Editing a nanobody against DarP

The target is DarP, a bacterial ribosome maturation protein, and the binder is a 113-residue nanobody. All structures and binding effects here are computed predictions, and none has been measured. Residues are numbered sequentially along each chain, without an antibody numbering scheme.

Target sequence: MTDFIHGDTWDEEEGKSKSQVKREMHELQKLGEELVALSAAARAKVPLDDELKDALQLADKLGNKREALRRHIQFIGRLMRSRDLEPIEQALAILRNTNQAATRQFHKVEHWRDKLLSDNDALTEFIAAYPDVDVQQLRQLIRNAKKEQEKQQPPKYYRELFQLIKPLIITE

Starting nanobody: QVQLQESGGGLVQAGGSLRLSCAASGNIFLYLPMGWYRQAPGKEREFVAAIDSDGSTKYADSVKGRFTISRDNAKNTVYLQMNSLKPEDTAVYYCASKGGLYWGQGTQVTVSS

Predicted complex (target, then binder):
């Protein structure tokens, strides 16, 4: 009968240690931080109930009050404990994937632009990959961008070359 | 989860120009409004310029016409072009996301007379 006291302090249905609770609150606070940081247009794509919307709007008004904002983000984290977060997390995952895809596509455009200016074979490769390009305009921009680089002029044609090829590489 | 790193600060003569850069890490930069703030010794931090994710801009009155904020989403980078610099522009310049949630370590700008 000596172990009777120890058996009374735990319930098998209690699923969480103190470490698990701290880890979950940290993750909810990070989710709240991400939602606070979003632009209005991006935040509008996240399915938020009125209580979360009101809390996030208050966070926007606290922007120059760091300590008040930090405490308010902790409050937003606690609000998230009382609801299903899957729709919010799915919307954020879509935004993150779109951002990463957009970054890869922009780097692809930059790579092609620089290749067109440094490799004499790149023009033929580009036309084969993107047959809808205005070849006459492309040749002219490449020639002009090379000249402005040699003369150390402002990079007008370098930027125009990017703008010409971007819609061919990045399609909707 | 976003880390910000400023660069491009230094010493410059009055009337000169300087370009600050802010490199952002993370995977949501495309959706983040960004800004520049500055703090002179013994003074409160003040707003300098902001740029929304759509490219719209906002400036403090003290820098309008002299400073230009821009962003390059392909490089996850925000810039502050500072022209016609004055000694009163001397400060530590900070890059920040909306709400001041993510801040860089700051870069010193010193404008000599």
């Amino acid at each position: 009968m000596t172990d009777f006291i120890h058996g009374d302090t735990w319930d098998e249905e209690e699923g969480k240690s103190k470490s698990q609770v701290k880890r979950e609150m940290h993750e909810l606070q990070k989710l709240g931080e991400e939602l606070v940081a979003l632009s209005a247009a991006a935040r509008a794509k996240v399915p938020l109930d009125d209580e979360l919307k009101d809390a996030l709007q208050l966070a926007d008004k606290l922007g120059n009050k760091r300590e008040a904002l930090r405490r308010h983000i902790q409050f937003i984290g606690r609000l998230m404990r009382s609801r299903d977060l899957e729709p919010i997390e799915q919307a954020l995952a879509i935004l993150r994937n779109t951002n990463q895809a957009a970054t890869r596509q922009f780097h692809k455009v930059e790579h092609w632009r620089d290749k067109l200016l440094s490799d004499n074979d790149a023009l033929t490769e580009f036309i084969a990959a993107y047959p809808d390009v205005d070849v006459q305009q492309l040749r002219q921009l490449i020639r002009n961008a090379k000249k402005e680089q040699e003369k150390q002029q402002p990079p007008k044609y370098y930027r125009e070359l990017f703008q010409l090829i971007k819609p061919l590489i990045i399609t909707e | 989860q976003v880390q910000l790193q400023e660069s491009g600060g230094g010493l410059v003569q009055a009337g000169g120009s300087l370009r600050l850069s802010c490199a952002a890490s993370g995977n949501i930069f495309l959706y983040l409004p960004m800004g520049w703030y500055r703090q002179a010794p013994g003074k409160e931090r003040e707003f300098v310029a902001a740029i929304d994710s759509d490219g719209s801009t906002k400036y403090a009155d003290s820098v309008k016409g002299r400073f230009t904020i821009s962003r390059d989403n392909a490089k996850n980078t925000v810039y502050l072009q500072m022209n016609s610099l004055k000694p009163e522009d001397t400060a530590v310049y900070y890059c920040a996301s909306k709400g001041g949630l993510y801040w860089g370590q700051g870069t010193q700008v010193t404008v000599s007379s």

The starting design sits on a mostly helical surface. Its CDR1 loop lies across two stretches of the target, Glu34 to Ala42 and Leu95 to Gln100. From CDR3, Lys98 forms a salt bridge with the target's Asp60. Ser53 in CDR2 hydrogen-bonds to the target's Ser39, and framework Ala74 rests on the target's Phe106. Each variant edits the running best, initially this design.

Problem: In CDR3, glycine 99 only grazes the target's Gly63 and Leu69. Which is predicted to bind more tightly, a variant with glycine 99 to histidine or the running best?

Solution: The variant, so the edit carries forward. His99 hydrogen-bonds to the target's Asp60 and packs against Asp60 and Gly63, although the binder's Leu101 loses contact with the target's Glu33. The ring probably fills space that glycine leaves empty.

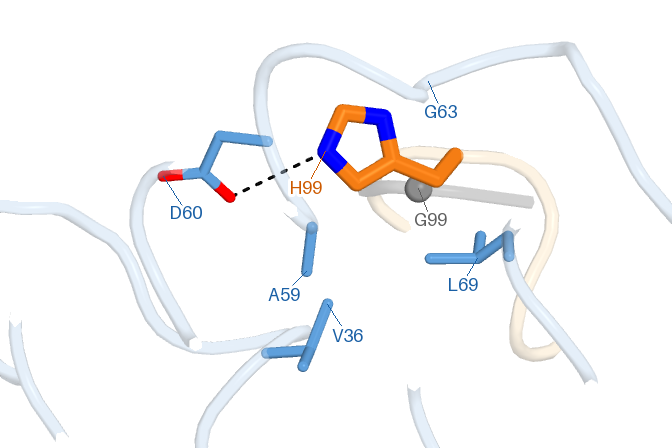
Glycine 99 (gray) to histidine (orange), with the target's Asp60, Gly63 and Leu69 in blue. Each close-up shows one of several predicted models, with close polar atoms joined by dashes; only those that persist from model to model count as bonds in the text.

Problem: In CDR1, Tyr31 bonds to the backbone of the target's Ser39 and Leu95 and leans on Ala42, while Pro33 meets Leu38 and Ser39. CDR3's Leu101 now covers the target's Val36 and Ala37. What do tyrosine 31 to lysine, proline 33 to isoleucine and leucine 101 to glycine together do to predicted binding?

Solution: It becomes far weaker, and no reliable pose emerges. Three packing side chains change at once, so none can be singled out.

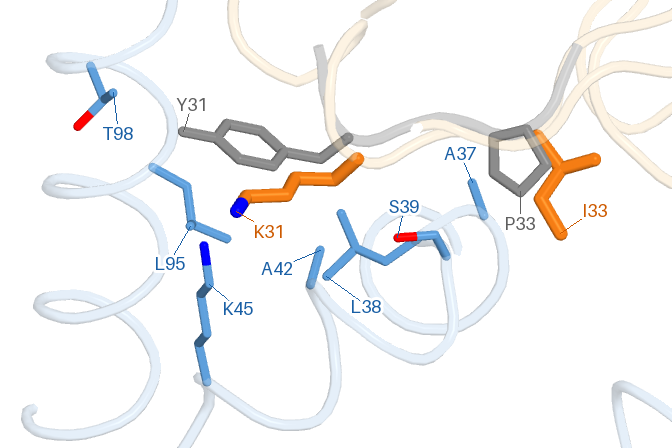
Tyrosine 31 to lysine and proline 33 to isoleucine, overlaid on the earlier pose near the target's Leu38, Ser39 and Leu95.

Problem: Asp52 in CDR2 just brushes the target's Ser39. In what direction, if any, does aspartate 52 to asparagine move predicted binding?

Solution: It stays about level, and the edit is not kept. Asn52 makes the same faint contact, suggesting that this charge matters little.

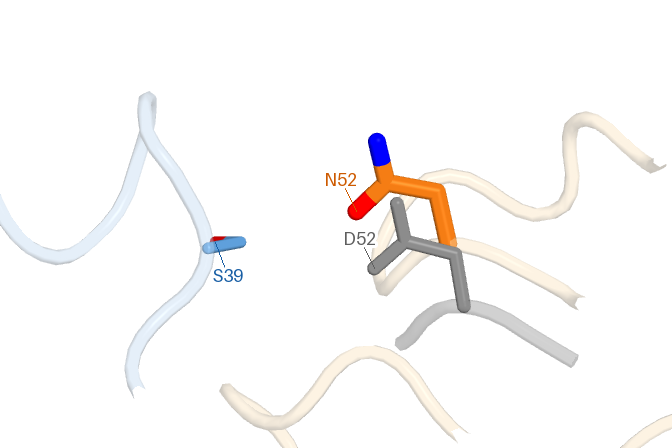
Aspartate 52 to asparagine, beside the target's Ser39.

Problem: Within CDR1, Asn27 lies against the target's Arg96 and Gln100, Leu30 against Asn99, and Pro33 against Leu38 and Ser39. Are asparagine 27 to alanine, leucine 30 to phenylalanine and proline 33 to leucine worth making together?

Solution: Probably not. Predicted binding falls sharply, with no dependable pose. Both variants that replace Pro33 fare badly, hinting that its rigid ring shapes the loop, but each carries other edits.

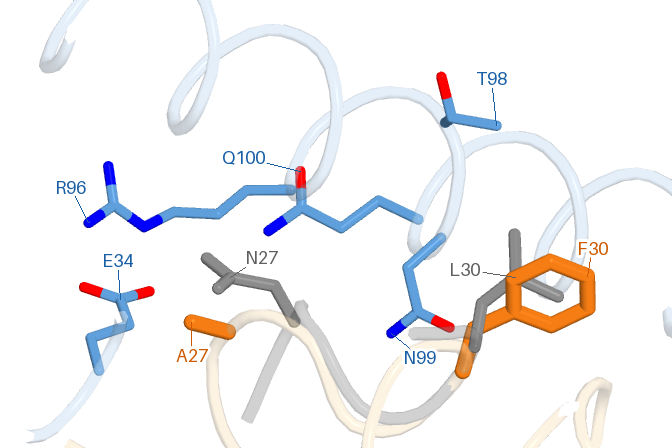
Asparagine 27 to alanine and leucine 30 to phenylalanine, near the target's Arg96, Asn99 and Gln100.

Problem: Leu101 in CDR3 rests on the target's Val36 and Ala37. Does leucine 101 to aspartate tend to improve or spoil modelled binding?

Solution: It spoils it badly, leaving the binder's placement uncertain. The likely cause is a charge set against a nonpolar patch, with the target's acidic Glu33 nearby.

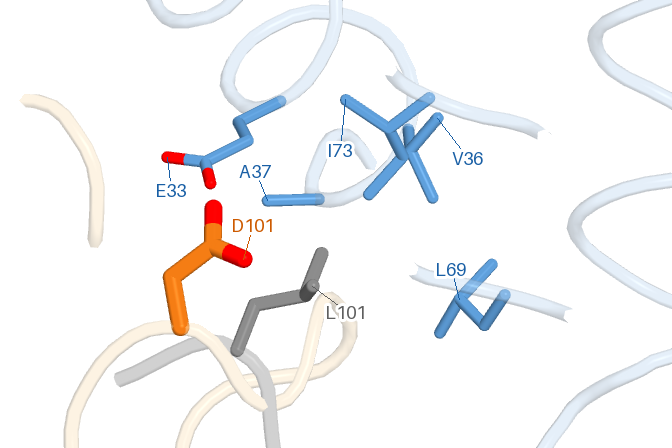
Leucine 101 to aspartate, overlaid on the earlier pose by the target's Glu33, Val36 and Ala37.

Problem: Leu30 in CDR1 touches the target's Asn99 and bonds to it through the backbone. How should leucine 30 to serine rank against the running best in predicted binding?

Solution: About level, so leucine stays. Ser30 keeps the backbone bond and trades the packing for another hydrogen bond to Asn99, apparently an even exchange.

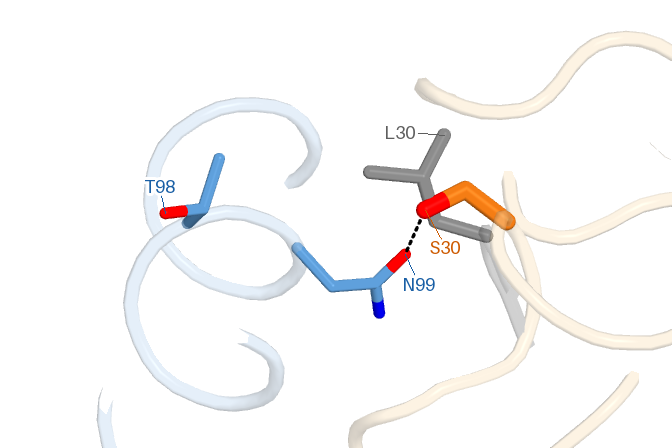
Leucine 30 to serine, with the target's Thr98 and Asn99.

Problem: CDR3's Lys98 pairs with the target's Asp60, hydrogen-bonds to the backbone of Val36 and Leu38, and touches Ala37, but lies near the similarly charged Arg43. Which should bind more tightly, lysine 98 to aspartate or the running best?

Solution: The running best, by a wide predicted margin, and the variant has no trustworthy pose. Aspartate cannot donate those hydrogen bonds and would repel Asp60, which probably outweighs any attraction to Arg43.

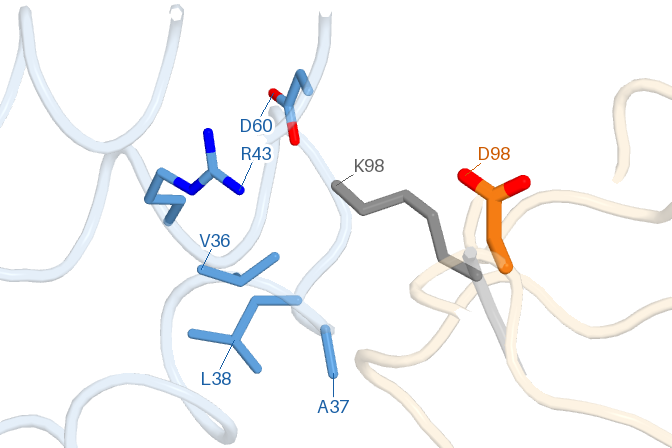
Lysine 98 to aspartate, overlaid on the earlier pose among the target's Val36, Leu38, Arg43 and Asp60.

Problem: Along CDR1, Asn27 contacts the target's Arg96 and Gln100, Ile28 contacts Glu34 and Arg96, and Leu30 contacts Asn99. What follows from asparagine 27 to leucine, isoleucine 28 to threonine and leucine 30 to glutamate?

Solution: Predicted binding becomes much weaker. Thr28 packs against the target's Leu95 and Arg96, but Leu27 and Glu30 only skim Asn99, and the backbone bond from position 30 is gone. The loop seems to loosen, though the responsible edit is unclear.

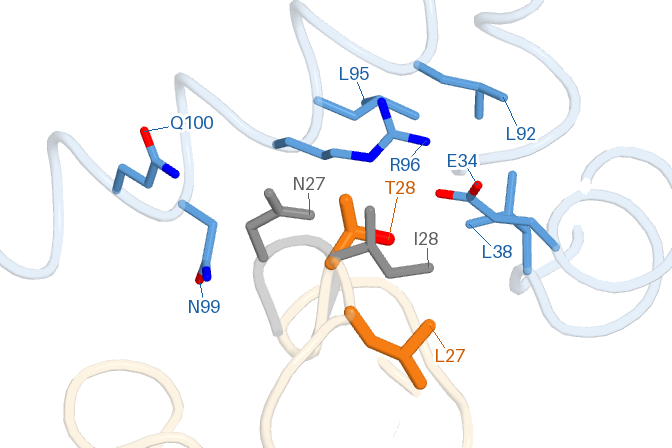
Isoleucine 28 to threonine and asparagine 27 to leucine, near the target's Leu95, Arg96 and Asn99.

Problem: CDR1's Leu32 sits on the target's Ala37, while Lys98 and His99 in CDR3 both engage the target's Asp60. Which way do leucine 32 to valine, lysine 98 to glutamate and histidine 99 to phenylalanine move predicted binding?

Solution: Steeply downward, with no convincing pose. The charge reversal at 98 is a natural suspect given the aspartate result, but this variant does not isolate it.

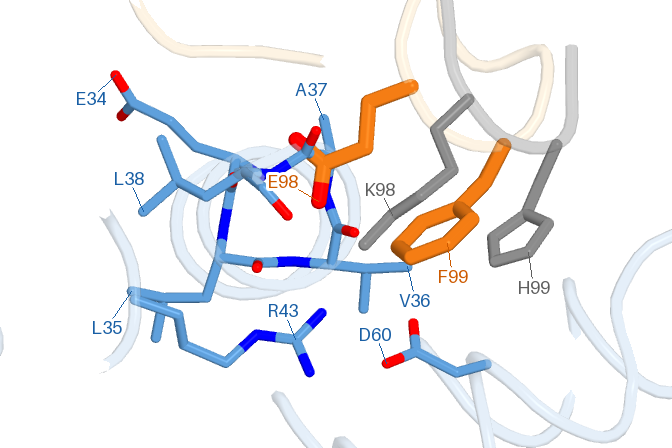
Histidine 99 to phenylalanine and lysine 98 to glutamate, overlaid on the earlier pose by the target's Val36, Arg43 and Asp60.

Problem: Leu32 in CDR1 packs against just the target's Ala37. Is leucine 32 to alanine worth making?

Solution: Probably not, as a large loss of binding is predicted and the pose becomes unreliable. So small a contact hardly explains that. Leucine's bulk may also support the binder's own loops.

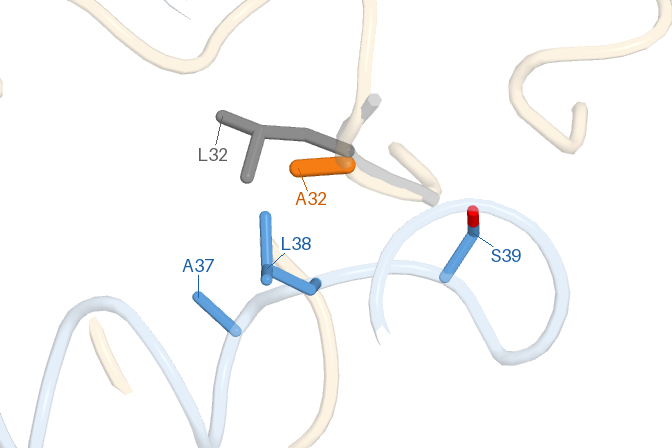
Leucine 32 to alanine, beside the target's Ala37, Leu38 and Ser39.

Problem: At that same contact with the target's Ala37, does leucine 32 to methionine improve or spoil modelled binding?

Solution: It spoils it, though less than alanine does. Met32 still reaches Ala37, but the binder's Lys98 loses its bond to the backbone of the target's Val36. Leucine's branched shape may help position neighboring CDR3.

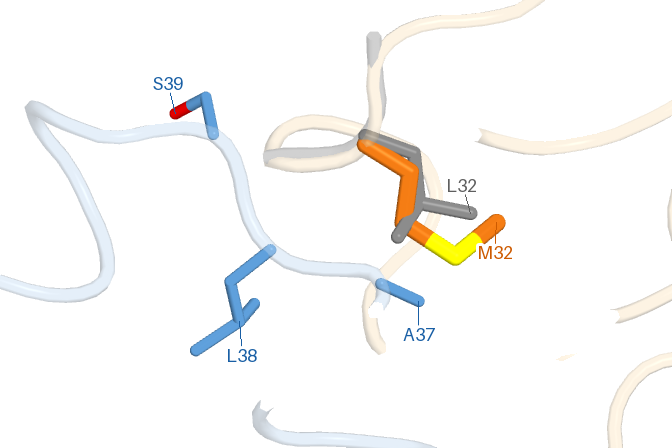
Leucine 32 to methionine, with the target's Ala37, Leu38 and Ser39.

Problem: CDR1's Phe29 and Leu30 both make backbone bonds to the target's Asn99, and CDR3's Lys98 bridges to the target's Asp60. Where does a variant with phenylalanine 29 to glutamine, leucine 30 to phenylalanine and lysine 98 to arginine rank?

Solution: Far below the running best in predicted binding, and without a credible pose. Arginine keeps the charge but may not fit lysine's site. Either CDR1 edit could equally be responsible.

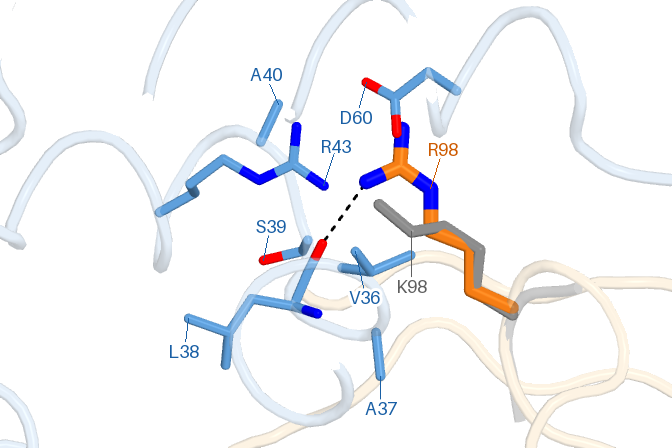
Lysine 98 to arginine, among the target's Val36, Leu38, Arg43 and Asp60.

Problem: Tyr102 in CDR3 lightly brushes the target's Glu33, Glu34 and Ala37. Which is expected to bind more tightly, tyrosine 102 to serine or the running best?

Solution: The variant, which becomes the running best. Ser102 makes no lasting target contact. Elsewhere, the binder's Tyr31 gains packing with the target's Thr98, while Ile28 loses contact with the target's Glu34. These shifts do not clearly explain the gain, though removing a bulky ring may let the binder settle.

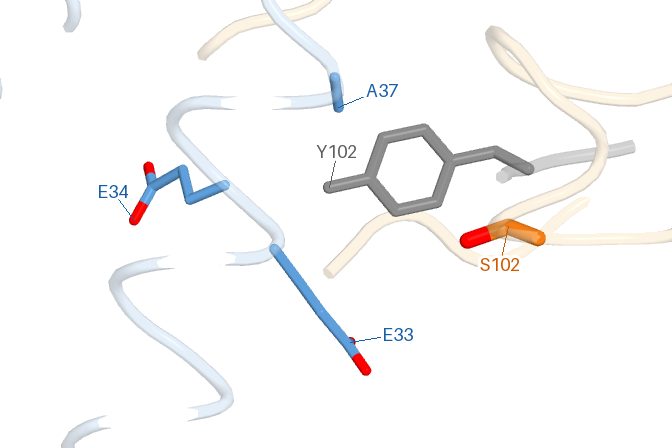
Tyrosine 102 to serine, near the target's Glu33, Glu34 and Ala37.

Problem: CDR3's His99 hydrogen-bonds to the target's Asp60 and lies against Asp60, Gly63 and Leu69. What does histidine 99 to phenylalanine alone do to predicted binding?

Solution: Very little, so histidine stays. Phe99 gives up the hydrogen bond, keeps the packing and adds the target's Val36. Filling this space seems to matter more than the bond. The result also shifts suspicion toward the other edits in the earlier Phe99 variant.

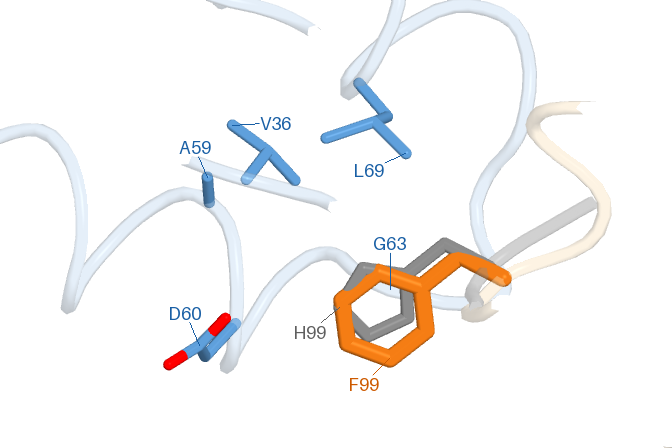
Histidine 99 to phenylalanine, with the target's Val36, Asp60, Gly63 and Leu69.

Problem: In CDR1, Asn27 now touches the target's Arg96 and bonds through its backbone to Asn99. Ile28 touches the target's Leu38, and Tyr31 pairs backbones with Ser39 while resting on Ala42, Leu95 and Thr98. In what direction do asparagine 27 to glutamine, isoleucine 28 to leucine and tyrosine 31 to histidine move predicted binding?

Solution: Upward, and all three edits are kept. Gln27 preserves the old contacts, and Leu28 packs against the target's Glu34, Leu95 and Arg96. His31 retains the Ser39 pairing and the packing with Ala42 and Leu95, and adds hydrogen bonds to Ser39, Thr98 and the Leu95 backbone. A compact polar ring plausibly suits this site, but the credit belongs to the set.

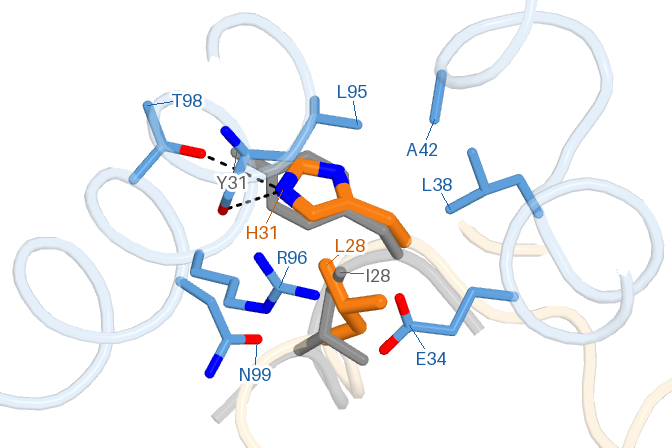
Tyrosine 31 to histidine and isoleucine 28 to leucine, near the target's Glu34, Ala42, Leu95, Arg96 and Thr98.

That variant is the best overall, carrying Gln27, Leu28, His31, His99 and Ser102. It is predicted to bind far better than the start, with moderate confidence in the modelled interface.

Final nanobody: QVQLQESGGGLVQAGGSLRLSCAASGQLFLHLPMGWYRQAPGKEREFVAAIDSDGSTKYADSVKGRFTISRDNAKNTVYLQMNSLKPEDTAVYYCASKHGLSWGQGTQVTVSS

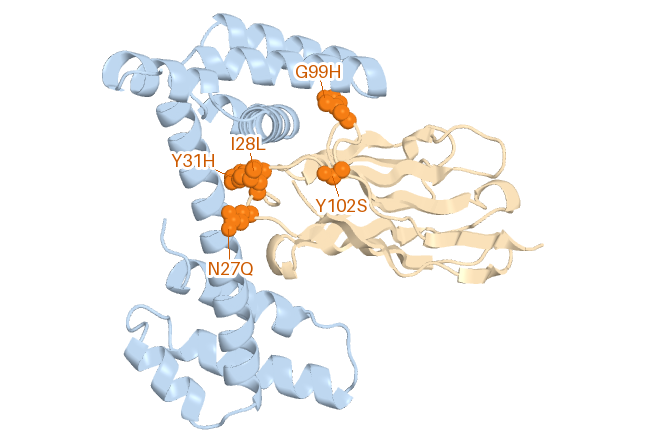
The final complex, with the target pale blue, the binder pale orange and the side chains changed from the start as orange spheres.

Against DarP, the predictions favor a CDR1 that keeps its backbone bonds to the target's Ser39 and Asn99, with leucine at 32 over the target's Ala37. Gln27, Leu28 and His31 are favored as a group, and Pro33 is prudent to keep. In CDR3 they favor lysine at 98, facing the target's Asp60 and the backbone of Val36 and Leu38, a ring at 99, nonpolar leucine at 101 and small serine at 102. The binder's position 30 tolerates serine, and 52 tolerates asparagine. The predictions argue against acidic side chains at the binder's 98 or 101, and against shrinking or reshaping its Leu32.